The target is the RCK C-terminal domain of RB4869, an uncharacterized transporter from Rhodopirellula baltica.

Target sequence (residues unprefixed): GQSSAEIAESNSIGRRVVRIANPVVSGKRPSDIVAFADSPCQMSRVQREGRWRPTPPDYQFEIGDDVMLVGGASEIRRVSETLGE

Starting antibody Fv (heavy chain H:, light chain L:, each numbered sequentially): VH: EVQLVESGGGLVQPGGSLRLSCAASGFTVSDYEMHWVRQAPGKGLEWVAYIWTDEGITDYADSVKGRFTISADTSKNTAYLQMNSLRAEDTAVYYCSRMVLLSRTYFAMDYWGQGTLVTVSS VL: DIQMTQSPSSLSASVGDRVTITCRASQAIGAYLAWYQQKPGKAPKLLIYAASKLYSGVPSRFSGSGSGTDFTLTISSLQPEDFATYYCQSDDQPPTFGQGTKVEIK

Predicted starting complex, target first:
Amino acid sequence: GQSSAEIAESNSIGRRVVRIANPVVSGKRPSDIVAFADSPCQMSRVQREGRWRPTPPDYQFEIGDDVMLVGGASEIRRVSETLGE
Amino acid sequence: EVQLVESGGGLVQPGGSLRLSCAASGFTVSDYEMHWVRQAPGKGLEWVAYIWTDEGITDYADSVKGRFTISADTSKNTAYLQMNSLRAEDTAVYYCSRMVLLSRTYFAMDYWGQGTLVTVSS
Amino acid sequence: DIQMTQSPSSLSASVGDRVTITCRASQAIGAYLAWYQQKPGKAPKLLIYAASKLYSGVPSRFSGSGSGTDFTLTISSLQPEDFATYYCQSDDQPPTFGQGTKVEIK
């Protein structure tokens, strides 16, 4: 039988909110993160202190931020693992 | 041709339950976010819930959280809204819509069904 | 949640008039805004996305502008078929609709 890794990745496009929890990304920009470079998804919005705002051009990750990722399911899953969900 | 057809609306007493269906044709529901939006008589549009089937992601408006459950059956290409503990303020036409990425990170609801009326009255 | 406030609530205009409808977001939302048209008894239809981009098949007399908190839908020359209610929507979490603007044709 085929492993689940051989199942074709979904072409569905969507959005997922991820809570930043990985200290490794704290203080870094999205462009500094390999997961974004390899399979970049877009980050449309961030929430800090209960308010969603469009992602600033110079955004840097902080633990406890929520970010909204936009892209394919597999790209979002990969980035989410790096950020800590 | 893309179509969305809602069904399952009707008259129900407060505290009752209904299950709405949104049958899709011309596209695969698991490829998109599917949303429910309602409109009380003479009022504006109010977002209710959505599902992104591939990732199992759902979310709900605060006014319905804990009472409504959105789901999808990909084999029937249909999204569902299970409505429990209905209240008079849930009286509305319920639309389903497809939310699509149109450009970069910008989504919009490009197709809507005709709506199904839910009336909650004793 | 983002609150979307439309102005005016209703207006009356003649065929050929330029009509302007505004929408204000309670917080800056960039260009994450869409406009919909809804005729009585019908589902809404998408007109504008990304604040200013015209959806396929929508007549060019419709246009959108704005970013941040203040947005405008303009109908450059009102036609009889433009009698409808117009809604703005922030594409936020959760999506939030304005209360609507009813356009009546004299």

All structures and binding effects here are computed predictions, not measurements.

## Trial 1: A threonine in CDR-H3

H:T105 rests against Q42, S44 and V70. Does H:T105L leave the target bound more firmly? No, less firmly, by prediction. The variant cannot be placed reliably, but leucine may be too bulky for this patch of strands.

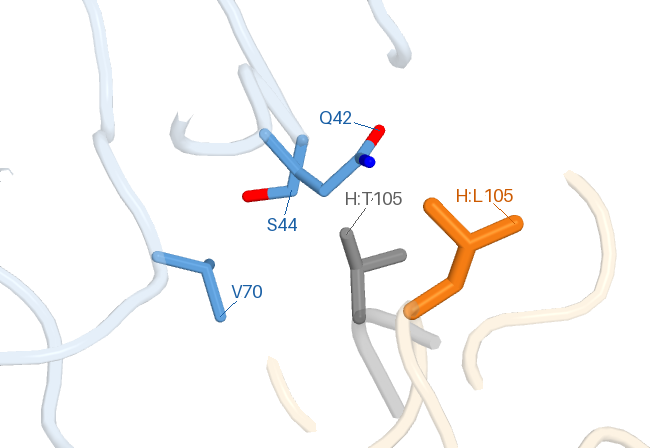
H:T105L overlaid on the earlier pose near Q42, S44 and V70, with the old side chain gray, the new one orange and target residues blue. Here and below, any dashes link polar atoms that lie close in one sampled model; the text counts only contacts that most of the models share.

## Trial 2: An aspartate in CDR-H1

H:D31 only grazes S12 and I13. Does H:D31Q enhance affinity? Yes, predicted affinity rises, and this becomes the working design. Glutamine hydrogen-bonds to the A8 backbone and lies against S12, while its own backbone bonds with that of I13. The longer, neutral side chain probably reaches the helix more easily.

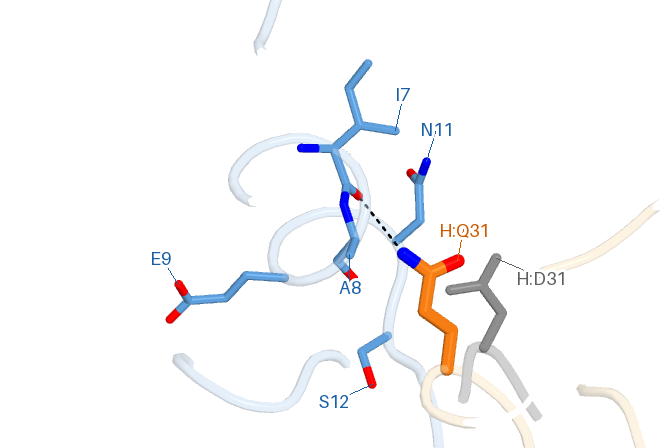
H:D31Q beside A8, E9, N11 and S12.

## Trial 3: An aspartate in CDR-L3

L:D92 forms a salt bridge with R45. What is the binding outcome of L:D92N? A large predicted reduction, with no dependable pose. Asparagine keeps the shape but drops the charge, so this version of the interface may rely on the bridge.

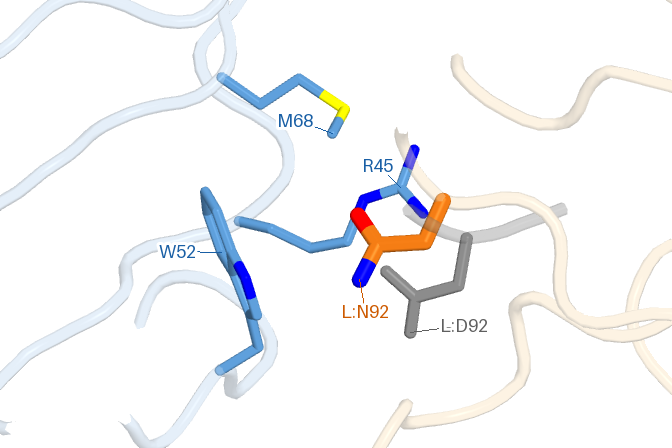
L:D92N with R45, W52 and M68.

## Trial 4: CDR-H1 and CDR-L3 together

H:Y32 brushes I13, H:E33 holds R15 by a salt bridge and a hydrogen bond to its backbone, and L:D92 pairs with R45. Does H:Y32N + H:E33Q + L:D92N make the binder less effective? No, the model finds it more effective, and all three mutations join the working design.

H:N32 makes no lasting contact, H:Q33 keeps the bond to the R15 backbone, and L:N92 bonds to R15 through backbone and leans on the target's W52. L:Q27 also reaches the G50 backbone, and L:D91 now has a salt bridge with R15. The mutation that hurt alone thus works in company, perhaps because the contacts around R15 rearrange.

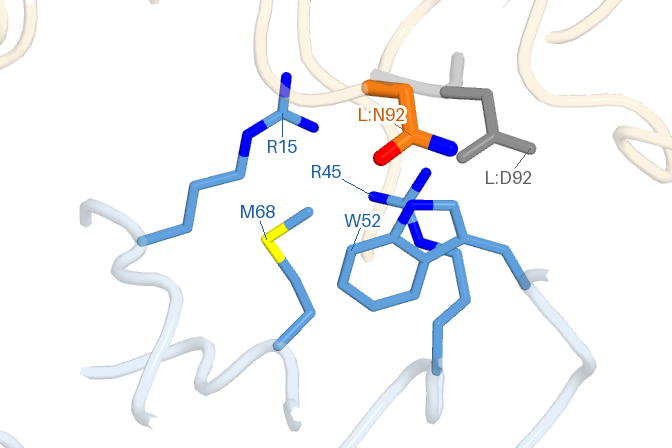
L:D92N with R15, R45, W52 and M68.

## Trial 5: Moving negative charges

H:D54 has a backbone hydrogen bond with R77, L:A31 has no stable contact, and L:N92 touches R15 and W52. What is the effect of H:D54A + L:A31D + L:N92D on binding? Strongly negative, in the prediction. L:D92 regains the R45 bridge but leaves W52, H:A54 only skims the target, and L:D31 finds no partner. The blame can't be divided from this trial.

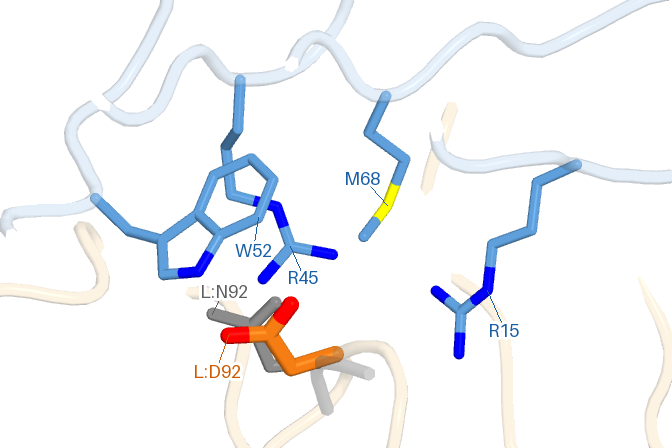
L:N92D with R15, R45, W52 and M68.

## Trial 6: CDR-H3 and CDR-L3 together

H:R104 grazes Q42, H:F107 sits against G14, R15 and V70, and L:N92 meets R15 and W52. Should we expect H:R104T + H:F107W + L:N92G to leave binding intact? No, predicted binding gets much worse, and the pose is uncertain. Tryptophan could crowd the strands and glycine could loosen its loop, but neither is tested alone.

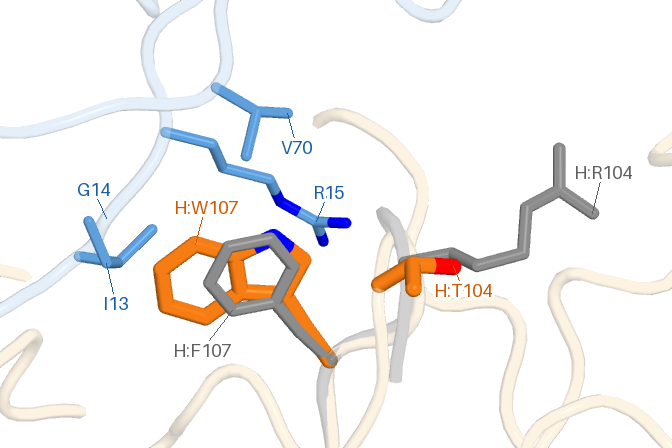
H:F107W + H:R104T overlaid on the earlier pose near I13, G14, R15 and V70.

## Trial 7: Three aliphatic side chains

H:E55 bridges to R16, bonds to the R77 backbone and touches A73 and I76. L:Y32 lies against R45, while L:D91 pairs with R15 and has a backbone bond with R45. Does H:E55V + L:Y32I + L:D91A hold the target more firmly? No, far less firmly in the model, which settles on no clear pose. Removing two acids and a ring from an arginine-rich surface is a plausible combined cause.

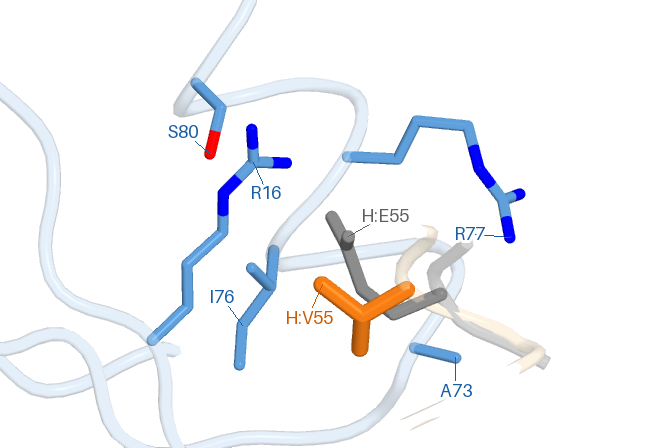
H:E55V overlaid on the earlier pose near R16, A73, I76 and R77.

## Trial 8: A phenylalanine in CDR-H3

H:F107 nestles against G14, R15 and V70. Does H:F107Y show enhanced affinity? No, computed affinity is sharply diminished, and the pose is unreliable. The only addition is a hydroxyl, which suggests a snug site with no room or partner for it. The tryptophan variant fits that reading.

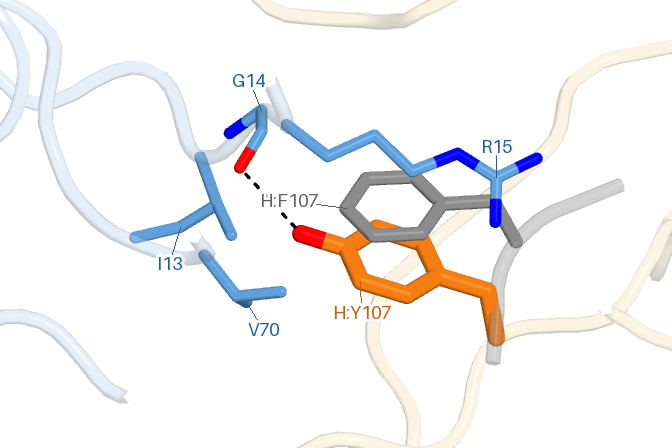
H:F107Y with I13, G14, R15 and V70.

## Trial 9: An asparagine in CDR-L3

L:N92 contacts R15 and W52. What does L:N92D do to binding on its own? It brings a predicted reduction. The R45 salt bridge returns, but both asparagine contacts go, as does the bond from L:Q27 to G50. Set beside trial 3, this suggests that the preferred residue depends on CDR-H1: asparagine does better once H:N32 and H:Q33 are present.

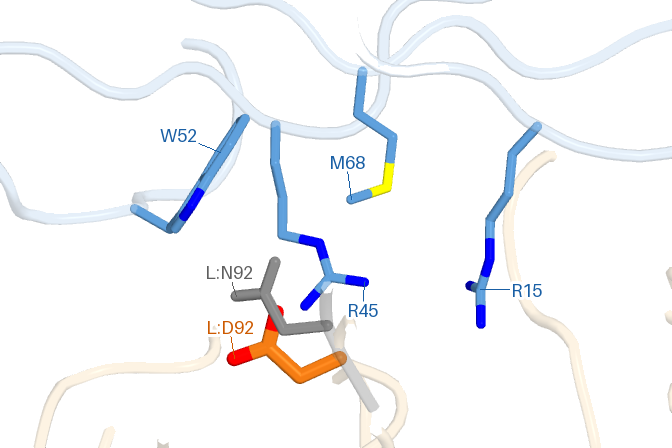
L:N92D with R15, R45, W52 and M68.

## Trial 10: A tryptophan in CDR-H2

H:W52 spans I13, G14, R15, G72, A73 and I76. Does H:W52Y make the binder less effective? No, it is predicted to be about equally effective, so tryptophan stays. Tyrosine keeps much of the packing and hydrogen-bonds to S12 and the backbones of G14 and A73. Those bonds may compensate for the smaller ring.

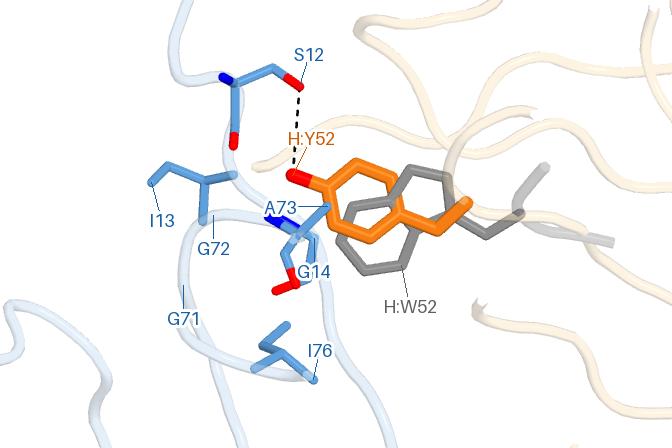
H:W52Y with S12, I13, G14, A73 and I76.

## Trial 11: An aspartate in CDR-H2

H:D54 has its backbone bond with R77. What is the effect of H:D54G? Neutral, in the model, and it is not kept. Glycine makes no persistent contact, so this aspartate seems dispensable. As in the previous trial, the bridge from H:E55 to R16 disappears without a net penalty.

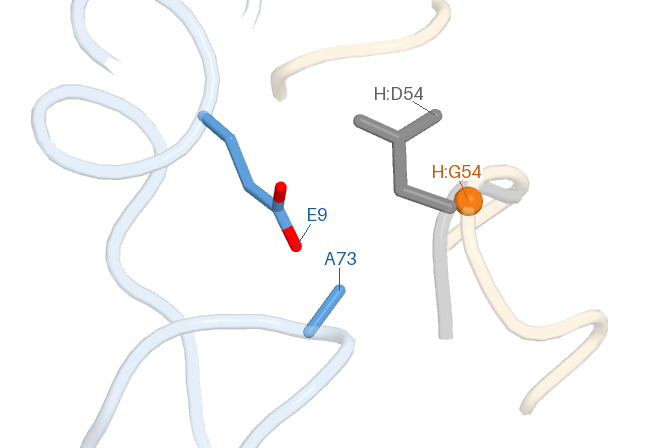
H:D54G with E9 and A73.

## Trial 12: A glutamate in CDR-H2

H:E55 sits among R16, A73, I76 and R77. Should we expect H:E55R to leave binding intact or change it? The prediction is a large change for the worse. The pose shifts, and arginine retains only the contact with A73. Since the R16 bridge can lapse harmlessly, the likelier problem is a long, positive side chain facing R16 and R77.

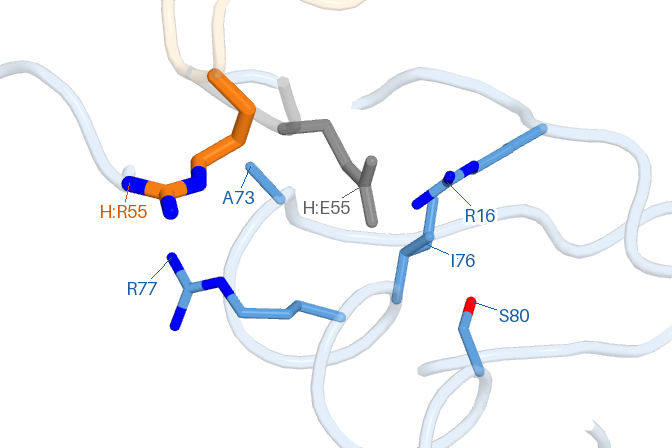
H:E55R with R16, A73, I76 and R77.

## Trial 13: A glutamine in CDR-L1

L:Q27 hydrogen-bonds to the backbones of G50 and W52. Does L:Q27W leave the target bound more firmly? No, about as firmly by prediction, and glutamine remains. Tryptophan keeps the W52 bond and trades the G50 bond for packing against R51, apparently an even exchange.

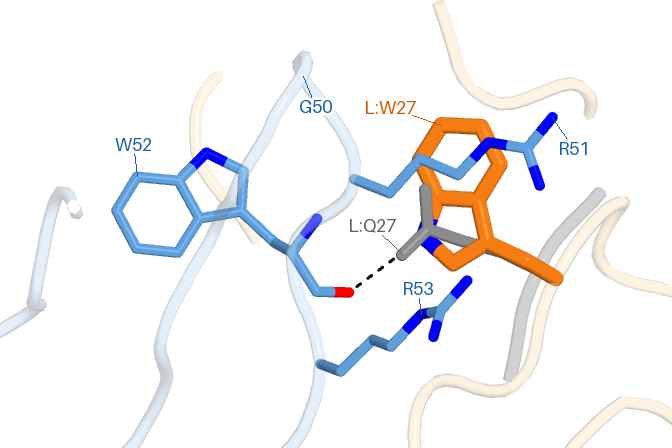
L:Q27W near G50, R51 and W52, with the old binder overlaid on the new pose.

## Trial 14: A tyrosine in CDR-L1

L:Y32 lies against R45. Does L:Y32S enhance affinity? No, predicted affinity falls steeply. Serine still touches R45 and even hydrogen-bonds to it, but L:D91 loses its salt bridge with R15. A broad aromatic face probably supports arginine better than a small polar group does, which also fits the earlier variant with isoleucine here.

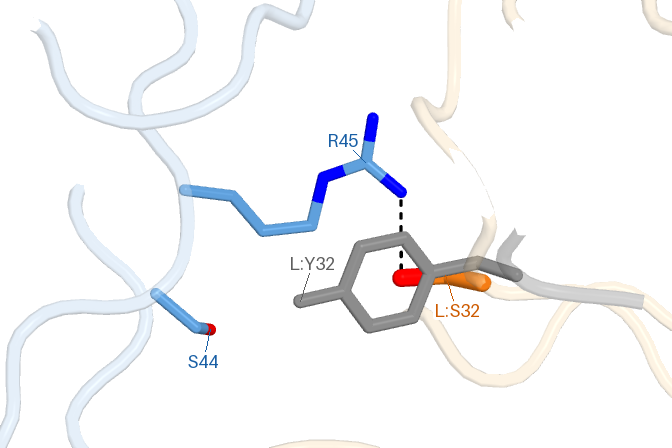
L:Y32S with S44 and R45.

## Trial 15: Three loops at once

H:E55 engages R16, R77 and their neighbors, H:T105 touches S44 and V70, and L:N92 meets R15 and W52. What is the outcome of H:E55K + H:T105S + L:N92P? A large computed reduction in binding, with no trustworthy pose. Lysine may clash electrically as arginine seemed to, though serine's lost methyl and proline's rigid backbone could also contribute.

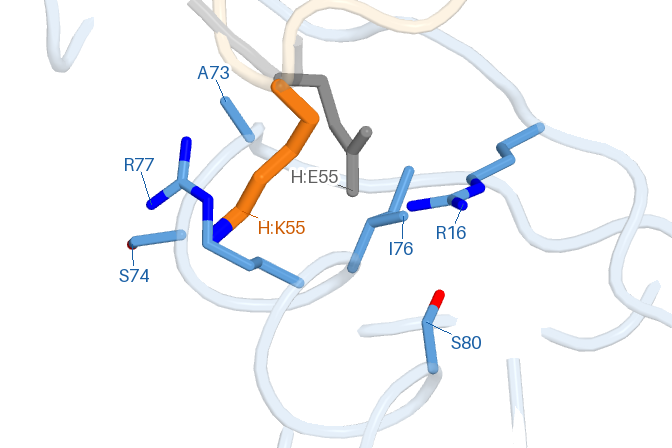
H:E55K overlaid on the earlier pose near R16, A73, I76 and R77.

## Trial 16: Two glutamines and a glutamate

H:Q33 bonds to the R15 backbone, H:E55 sits by R16 and R77, and L:Q93 touches V17. Does H:Q33D + H:E55L + L:Q93F make the binder less effective? Yes, much less, in the prediction. H:D33 forms a salt bridge with R15, and L:F93 meets R45, W52 and M68. However, H:L55 drops out of contact and L:N92 loses its R15 bond. These losses may outweigh the gains, though no mutation is isolated.

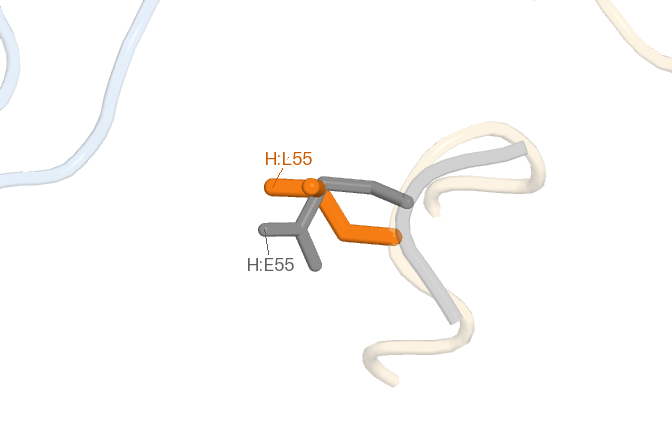
H:E55L, with the old binder overlaid on the new pose and no target residue close enough to draw.

## What this target wants

The best design carries H:D31Q + H:Y32N + H:E33Q + L:D92N. It is predicted to bind far better than the start, with moderate confidence in the modelled interface.

Final sequence: VH: EVQLVESGGGLVQPGGSLRLSCAASGFTVSQNQMHWVRQAPGKGLEWVAYIWTDEGITDYADSVKGRFTISADTSKNTAYLQMNSLRAEDTAVYYCSRMVLLSRTYFAMDYWGQGTLVTVSS VL: DIQMTQSPSSLSASVGDRVTITCRASQAIGAYLAWYQQKPGKAPKLLIYAASKLYSGVPSRFSGSGSGTDFTLTISSLQPEDFATYYCQSDNQPPTFGQGTKVEIK

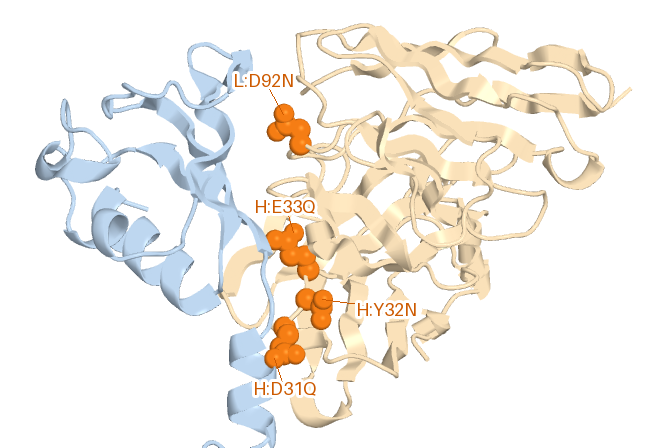
The final complex, with the target pale blue, the binder pale orange and mutated side chains as orange spheres.

The predictions favor aromatic rings at three sites: H:F107 against G14, R15 and V70, L:Y32 against R45, and tryptophan or tyrosine at H:52 between I13 and I76. They favor keeping glutamate at H:55, near R16 and R77, and threonine at H:105. L:D91 pairs with R15 and looks worth keeping, though it was never changed alone.

Neutral amides do well at H:31, by the first helix, and at L:92 when accompanied by H:N32 and H:Q33. H:54 and L:27 each tolerate a very different side chain.

The predictions argue against extra bulk at H:105 or H:107, positive charge at H:55, and shrinking L:Y32. Nor do they reward every available salt bridge: on this arginine-rich surface, a charge's value seems to depend on the residues around it.